# Substitutions in a minibinder against a Flavobacteriaceae response regulator

The target was a response regulator from Flavobacteriaceae.

Target sequence: MTDKILVIDDDPIIRKLTQRLLKIAEFSDESQVFTNGFDALVYLKQEHHSDVRFVIFLDINMPKMNGWEFLEQLEKENFDYNMSIFLITSSVDQNDHFRAKVNTAVRDIITKPFTLKKLKSLKSII

Starting binder sequence: MSKSEKRLLKALEEAVDAGDHEYTKLLIETLLEAVEDGNLSEKSKEYIKDAYKKMKKQIEEEENQ

Modelled complex:
């Protein structure tokens, strides 16, 4: 089982911080960064393999294709990929919590930026 | 100051208050680079420097106990 880590966020500060946190937390020495959901979908299709698990840190609040639309596209294309998705948001309201809970690929929804402690706690629920 | 910028500075303040020195150092480095890159305002620099001073004081107090 090979973990491929994706960080999908249009904020350059959040992308850089998240990559640094992933490295310190020993999630991965390498992660792939995307500024939008479309490019991330292309990557998923190209890198899919039966021995691959995708671990995705997905910004909800992106322009053009937001994180919810990205999730809808994954369902629409009927991907059977092994995926663990962590939704990242600027703020979490009750509607966002409900939407996250009903999606079986979504492991958690977290306010950004997340702390090192929070990131380490996520390793147990990949 | 934008909402995004305020959120980042508040996260830094919370990291300092929690005494999470490793995370605080990472935030400081990342945010100072963002100021240099033009992704954060120059006003943020003073908040970041203040956070650094507070963290240093906390570390010194811990070393003296």
């Amino acid at each position: 089982m090979t973990d491929k880590i994706l960080v999908i966020d249009d904020d350059p500060i959040i992308r850089k911080l998240t990559q640094r946190l992933l490295k310190i937390a020993e999630f991965s020495d390498e992660s792939q960064v995307f500024t939008n959901g479309f490019d991330a979908l292309v990557y998923l299709k190209q890198e899919h393999h039966s021995d691959v698990r995708f671990v995705i840190f997905l910004d909800i609040n992106m322009p053009k294709m937001n994180g919810w639309e990205f999730l809808e596209q994954l369902e629409k294309e009927n991907f059977d990929y092994n995926m663990s998705i962590f939704l990242i948001t600027s703020s979490v309201d009750q509607n966002d919590h409900f939407r996250a809970k009903v999606n079986t690929a979504v492991r958690d929804i977290i306010t950004k930026p997340f702390t090192l402690k929070k990131l380490k706690s996520l390793k147990s629920i990949i | 100051m934008s909402k995004s910028e305020k959120r980042l500075l508040k996260a830094l303040e919370e990291a300092v208050d929690a005494g999470d020195h490793e995370y605080t150092k990472l935030l400081i480095e990342t945010l100072l680079e963002a100021v240099e890159d033009g992704n954060l305002s120059e006003k943020s620099k003073e908040y970041i420097k203040d956070a650094y001073k507070k963290m240093k004081k906390q570390i010194e107090e811990e070393e003296n106990q």

All structures and binding outcomes here were computed, and none was checked by experiment.

## Step 1: Met55Tyr

Met55, in the binder's third helix, had no lasting contact with the target. The Met55Tyr variant was predicted to be a stronger binder than the starting design, and it became the parent, the design on which further substitutions were made. Tyr55 formed no lasting contact either, so the interface contacts did not explain the gain.

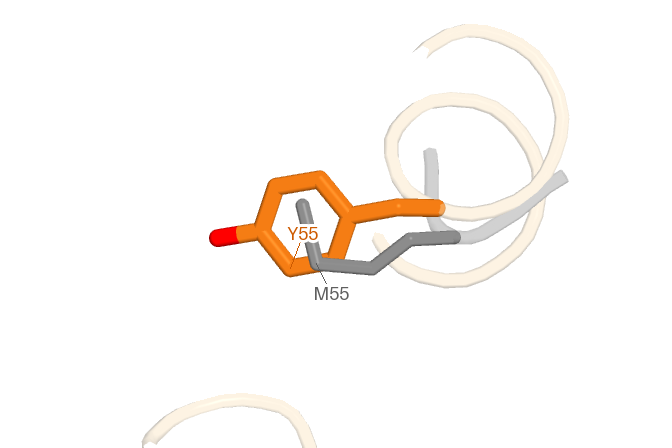
Met55Tyr, with the old side chain gray and the new one orange; target residues, blue in close-ups, were too distant to be drawn here. In every panel, a dashed line is a polar contact in that particular model; the description keeps to bonds found in a majority of the models.

## Step 2: Arg7Glu + Tyr23Phe

In the binder's first helix, Arg7 lay against target Ser90 and hydrogen-bonded to its backbone. Tyr23, in the second helix, touched target Leu21, Phe114, Thr115 and Leu116 and hydrogen-bonded to the Phe114 backbone. With Arg7Glu + Tyr23Phe, the design ended up binding worse in the prediction, and the parent was kept.

Glu7 only grazed Ser90, while Phe23 lost Leu116 and, lacking a hydroxyl, the hydrogen bond. Either substitution could have been responsible.

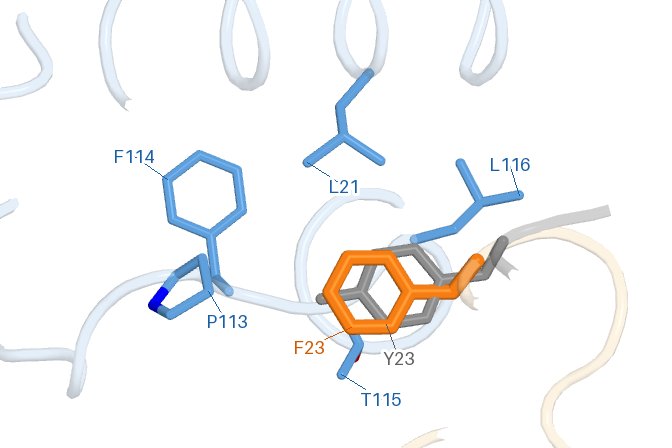
Tyr23Phe beside target Leu21 and Pro113 through Leu116.

## Step 3: Asn39His

Asn39, in a binder loop, rested against target Ile13. Following Asn39His, the target was expected to be bound about as well as by the parent, which stayed in place. His39 kept Ile13 and also reached target Pro12, but the extra contact apparently added little.

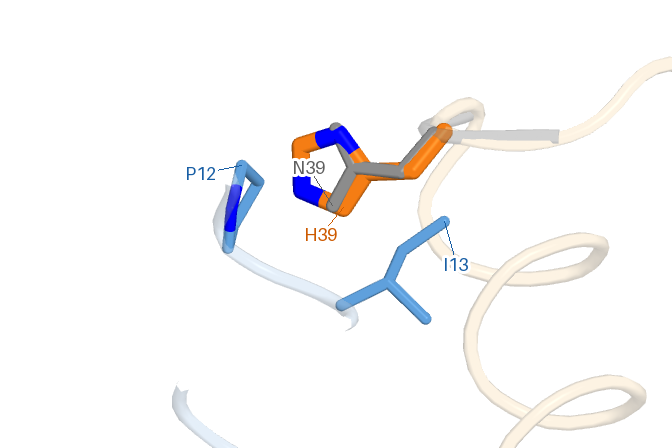
Asn39His with target Pro12 and Ile13.

## Step 4: Asp20Met + Asp37Glu

The binder's loop residue Asp20 brushed target Lys117, and Asp37, in the second helix, formed a salt bridge with target Lys16. Asp20Met + Asp37Glu rendered the binder less potent in predicted binding and was discarded.

Met20 had no persistent contact, and Glu37 preserved the salt bridge. Losing a negative charge near Lys117, or bridging through a more flexible side chain, may have carried a cost, but the contacts did not settle this.

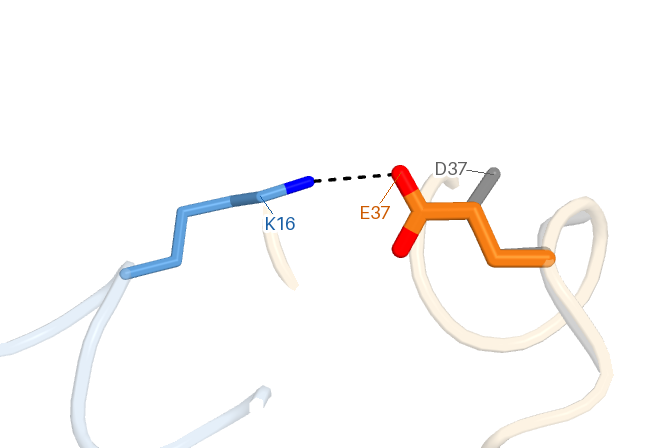
Asp37Glu next to target Lys16.

## Step 5: Leu8Met + Leu26Trp

Leu8, in the binder's first helix, packed against target Ile13 and Pro113. Leu26, in the second, lay among target Leu17, Arg20, Leu21 and Ile24. With Leu8Met + Leu26Trp, the computed affinity fell sharply, and the parent was retained.

The variant could not be placed reliably on the target, so its contacts were unknown. The bulky tryptophan may not have fitted against the target helix, although Met8 could also have contributed.

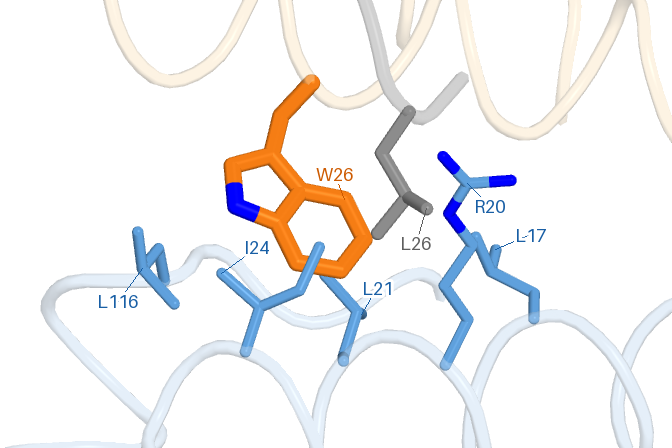
Leu26Trp with target Leu17, Arg20, Leu21, Ile24 and Leu116.

## Step 6: Arg7Glu

Binder Arg7, which touched target Ser90 and hydrogen-bonded to its backbone, was now changed alone. According to the structural model, Arg7Glu decreased binding, and it was not adopted.

Glu7 made only glancing contact with target Ser90 and Pro113. Glutamate is shorter than arginine, opposite in charge and normally unable to donate a side-chain hydrogen bond, which probably made it a poor partner for this loop. This substitution may thus have explained at least part of the loss in step 2.

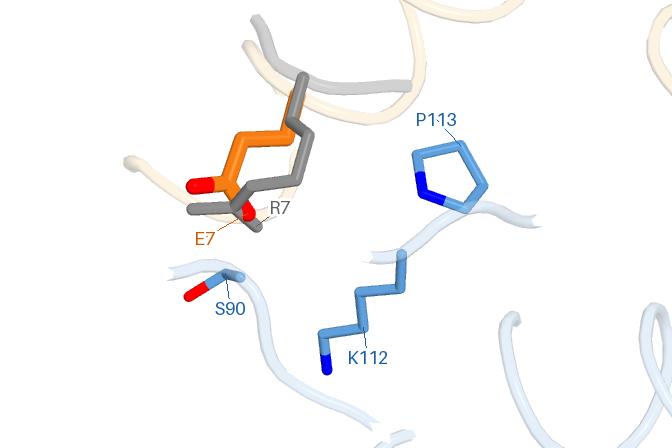
Arg7Glu near target Ser90, Lys112 and Pro113.

## Step 7: Ser4Ala + Leu8Ala

On the binder's first helix, Ser4 hydrogen-bonded to target Asp11, and Leu8 sat against target Ile13 and Pro113. The Ser4Ala + Leu8Ala variant was predicted to be a far weaker binder than the parent and was dropped.

Neither alanine held a steady contact. Elsewhere, binder Glu22 lost target Ile24, and binder Asn39 shifted from target Ile13 to Pro12. Removing a hydrogen bond and a hydrophobic anchor together probably loosened the first helix and let the binder shift.

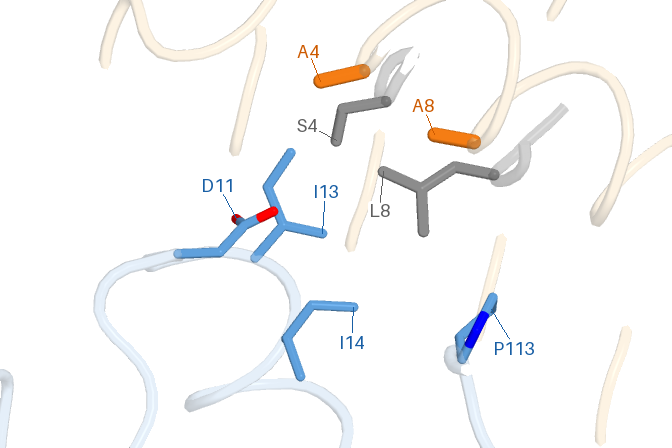
Ser4Ala + Leu8Ala with target Asp11, Ile13, Ile14 and Pro113.

## Step 8: Arg7Lys + Glu33Asp

Binder Arg7 engaged target Ser90, while Glu33, in the second helix, formed salt bridges with target Lys16 and Arg20. Arg7Lys + Glu33Asp conserved both charges. The design ended up with worse modelled binding, so the parent stood.

Asp33 kept the bridges, and Lys7 kept the backbone hydrogen bond but no longer packed against Ser90. Binder Ser4 lost its bond to target Asp11, and binder Ala11 lost target Pro113. Side-chain length and shape therefore seemed to matter at one or both positions.

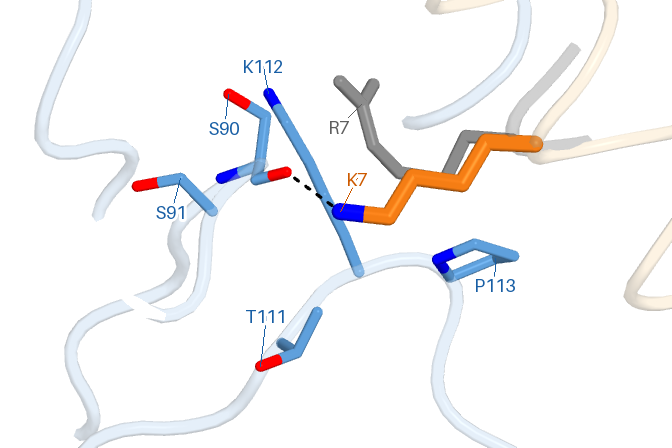
Arg7Lys among target Ser90, Ser91, Thr111, Lys112 and Pro113.

## Step 9: Ser4Arg

Binder Ser4 made a hydrogen bond to target Asp11. After Ser4Arg, the target was predicted to be bound about as well as by the parent, and the substitution was not kept. Arg4 lay against Asp11 and formed a salt bridge with it. The cost of desolvating and ordering a long, charged side chain may have offset the new attraction.

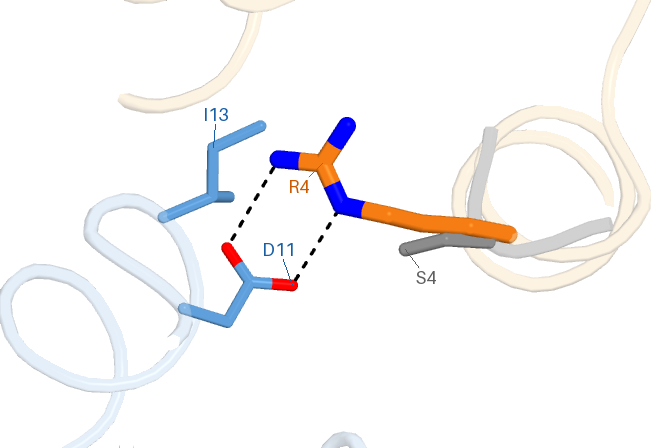
Ser4Arg beside target Asp11 and Ile13.

## Step 10: Leu26Thr + Tyr52Lys

Binder Leu26 touched target Leu17, Arg20, Leu21 and Ile24, whereas Tyr52, in the third helix, had no regular contact with the target. Leu26Thr + Tyr52Lys made the design a more potent binder in the prediction, and it became the new parent, still carrying Met55Tyr.

Thr26 kept Arg20, Leu21 and Ile24 but gave up Leu17, and Lys52 stayed off the interface. The contacts offered no clear reason for the gain. A smaller, more polar residue may have suited the space beside Arg20, or Lys52 may have helped indirectly, but neither was tested alone.

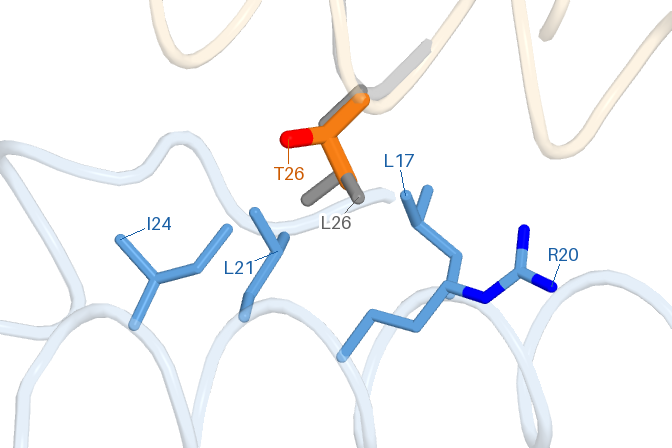
Leu26Thr with target Leu17, Arg20, Leu21 and Ile24.

## Step 11: Ser4Arg + Glu22Leu

Binder Ser4 hydrogen-bonded to target Asp11, and Glu22, early in the second helix, leaned on target Ile24 and Leu116. With Ser4Arg + Glu22Leu, the predicted affinity stayed about where it was, and the parent was unchanged.

Arg4 again formed a salt bridge with Asp11, and Leu22 touched the same residues as the glutamate had. Each substitution seemed to exchange one adequate interaction for another.

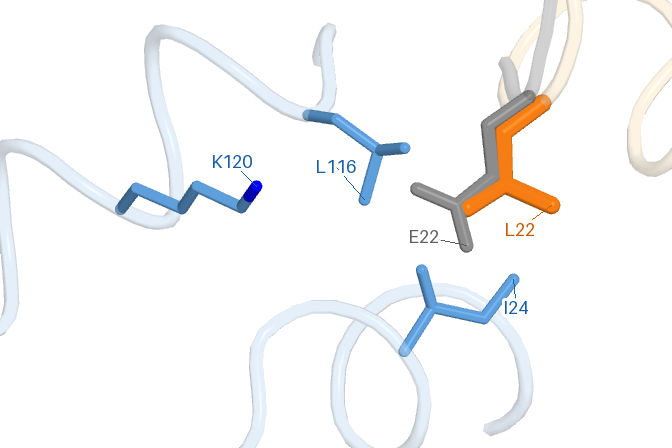
Glu22Leu near target Ile24, Leu116 and Lys120.

## Step 12: Glu33Met + Leu40Ser

Binder Glu33 paired with target Lys16 and Arg20, and the binder's loop residue Leu40 packed against target Ile13. In the structural model, Glu33Met + Leu40Ser decreased binding, and the pair was set aside.

Met33 touched Arg20 but could form no salt bridge, and Ser40 scarcely reached Ile13. Binder Asp37 also lost its bridge to Lys16, while binder Asn39 moved from Ile13 to target Pro12. A new contact between binder Leu8 and target Ile14 apparently did not make up for the lost charge pairing and hydrophobic cover.

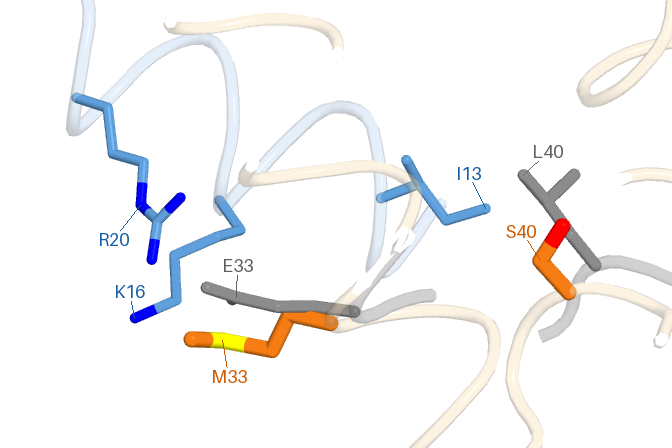
Glu33Met + Leu40Ser with target Ile13, Lys16 and Arg20.

## Step 13: Arg7Glu + Glu22Pro

In this parent, Arg7 rested on target Ser90 and Pro113, and Glu22 on target Ile24 and Leu116. The Arg7Glu + Glu22Pro variant was computed to be a weaker binder and was not carried forward.

Glu7 merely skimmed Ser90, and Pro22 kept only Leu116. Binder Tyr23 lost Leu116, and binder Ser4 lost its bond to target Asp11. Proline may have altered the start of the second helix, but Arg7Glu had been unfavorable alone and could have sufficed.

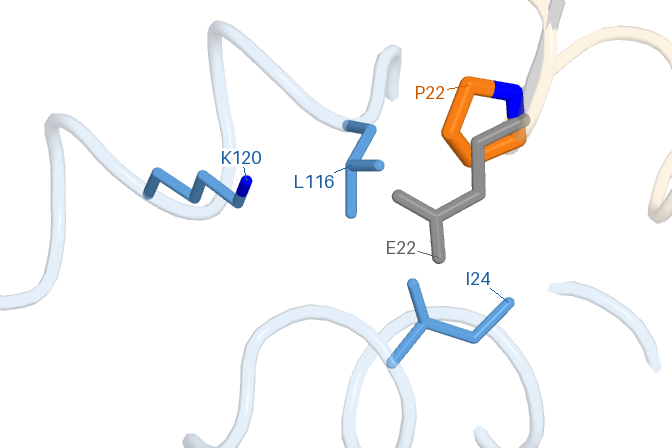
Glu22Pro beside target Ile24, Leu116 and Lys120.

## Step 14: Ser4Tyr + Thr30Glu

Binder Ser4 hydrogen-bonded to target Asp11. Thr30, midway along the second helix, packed against target Lys16 and Leu17 and hydrogen-bonded to Arg20. With Ser4Tyr + Thr30Glu, predicted binding ended up much worse, and the parent remained.

Tyr4 kept the hydrogen bond and lay against Asp11 and target Ile13. Glu30 touched Leu17 and formed a salt bridge with Arg20, which also paired with binder Glu29. Meanwhile, binder Glu33 lost its bridge to Arg20, and binder Asp37 its bridge to Lys16. An added charge beside hydrophobic Leu17 plausibly disrupted the existing network, though the bulk of Tyr4 could not be excluded as a cause.

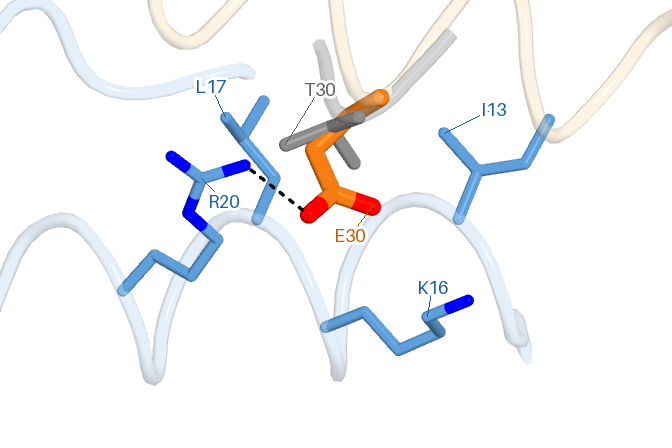
Thr30Glu among target Ile13, Lys16, Leu17 and Arg20.

## Step 15: Arg7Glu + Tyr23Leu

Binder Arg7 touched target Ser90 and Pro113, while binder Tyr23 spanned target Leu21 and Phe114 through Leu116, hydrogen-bonding to the Phe114 backbone. Following Arg7Glu + Tyr23Leu, the target was expected to be bound less well than by the parent, which was kept.

Glu7 hardly met Ser90, Leu23 retained only Leu21, and binder Leu8 lost Pro113. The hold on the target's loops had probably weakened, but with Arg7Glu present, the cost of replacing the tyrosine could not be separated.

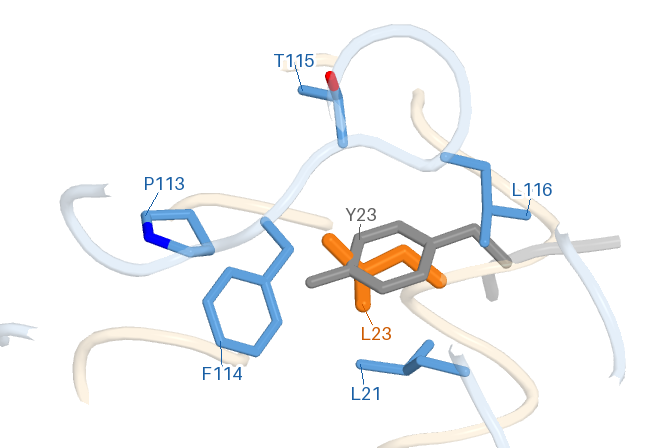
Tyr23Leu with target Leu21 and Pro113 through Leu116.

## Step 16: Asn39His

Binder Asn39 still lay against target Ile13 in the current parent. Asn39His rendered the binder neither more nor less potent in modelled binding and was not adopted. As in step 3, His39 touched target Pro12 as well as Ile13, suggesting again that extending this contact offered little.

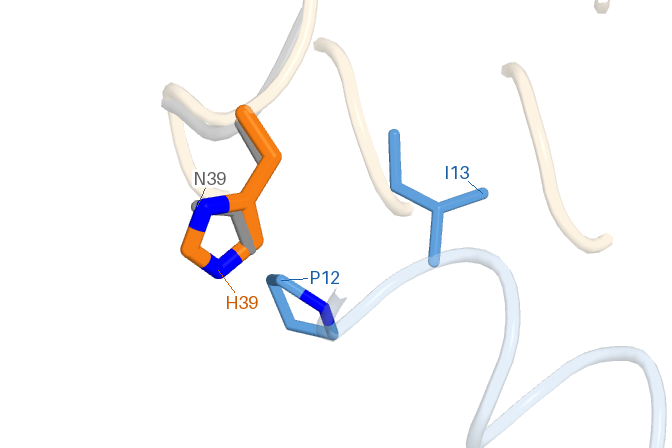
Asn39His next to target Pro12 and Ile13.

## Step 17: Leu27Val + Leu31Thr

In the binder's second helix, Leu27 packed against target Leu17, and Leu31 lightly brushed target Ile13. With Leu27Val + Leu31Thr, the predicted affinity fell steeply, and the variant was discarded.

Val27 still touched Leu17, Thr31 had no stable contact, and binder Tyr23 lost its hydrogen bond to target Phe114. These changes were modest for so large a drop. Both new residues are smaller than leucine, beta-branched and less suited to a helix, so they may have weakened the structure supporting the interface.

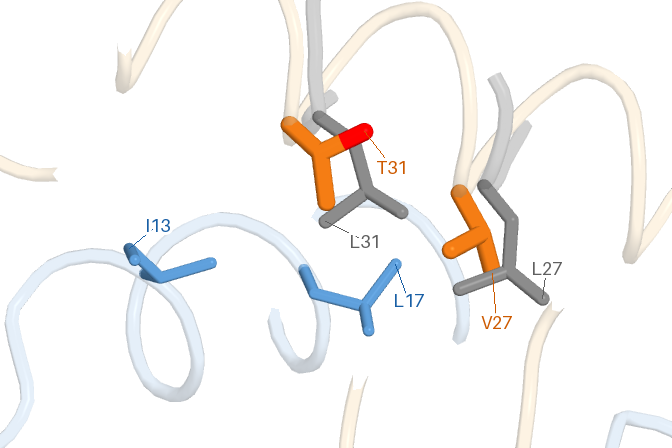
Leu27Val + Leu31Thr near target Ile13 and Leu17.

## Step 18: Glu22Leu

Binder Glu22, which contacted target Ile24 and Leu116, was now changed alone. According to the structural model, Glu22Leu left binding essentially unaffected, and the parent was retained. Leu22 kept the same partners, so the aliphatic part of glutamate had perhaps already supplied the useful packing.

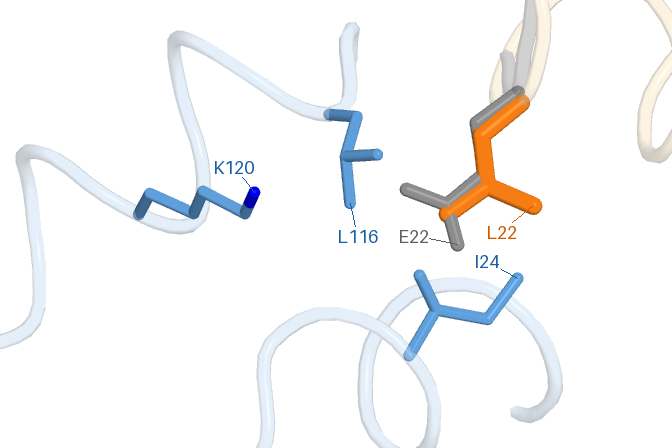
Glu22Leu with target Ile24, Leu116 and Lys120.

## The final design: Leu26Thr + Tyr52Lys + Met55Tyr

The best design was the parent from step 10. It was predicted to bind better than the starting design, and its interface was modelled with confidence. Of its substitutions, only Leu26Thr lay at that interface.

Final binder sequence: MSKSEKRLLKALEEAVDAGDHEYTKTLIETLLEAVEDGNLSEKSKEYIKDAKKKYKKQIEEEENQ

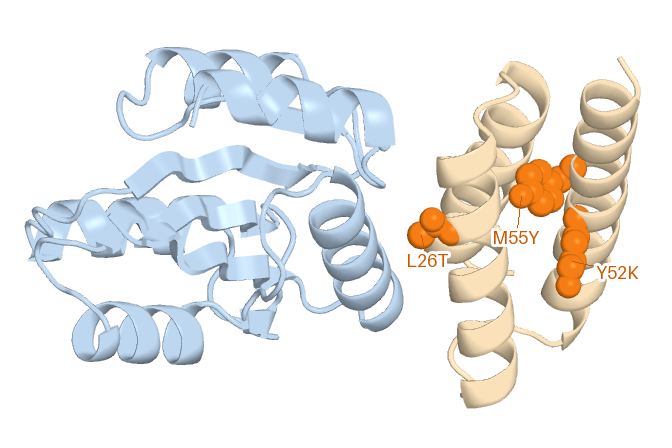
The final complex, with the target pale blue, the binder pale orange and the side chains changed by Leu26Thr + Tyr52Lys + Met55Tyr as orange spheres.

## What the predictions favored

The predictions favored hydrophobic cover for target Ile13, Leu17 and Pro113, supplied by binder Leu8, Ala11, Leu27, Ala34 and Leu40, with Leu31 possibly in support. Beside this patch, target Lys16 and Arg20 were matched by the binder's acidic Glu33 and Asp37 and its small, neutral Thr30. The target's loops were engaged by a long, basic Arg7 at Ser90 and an aromatic, hydrogen-bonding Tyr23 at Phe114. The best design also had a compact threonine at position 26, with Lys52 and Tyr55 off the interface.

The binder tolerated arginine at position 4, leucine at 22 and histidine at 39 without predicted gain. The clearest substitution to avoid was Arg7Glu, which was unfavorable alone. Other warnings came from paired substitutions and were less certain. The largest predicted losses accompanied tryptophan at 26, alanines at 4 and 8, glutamate at 30, and smaller beta-branched residues at 27 and 31. Lesser losses accompanied replacement of Tyr23, Glu33 or Leu40.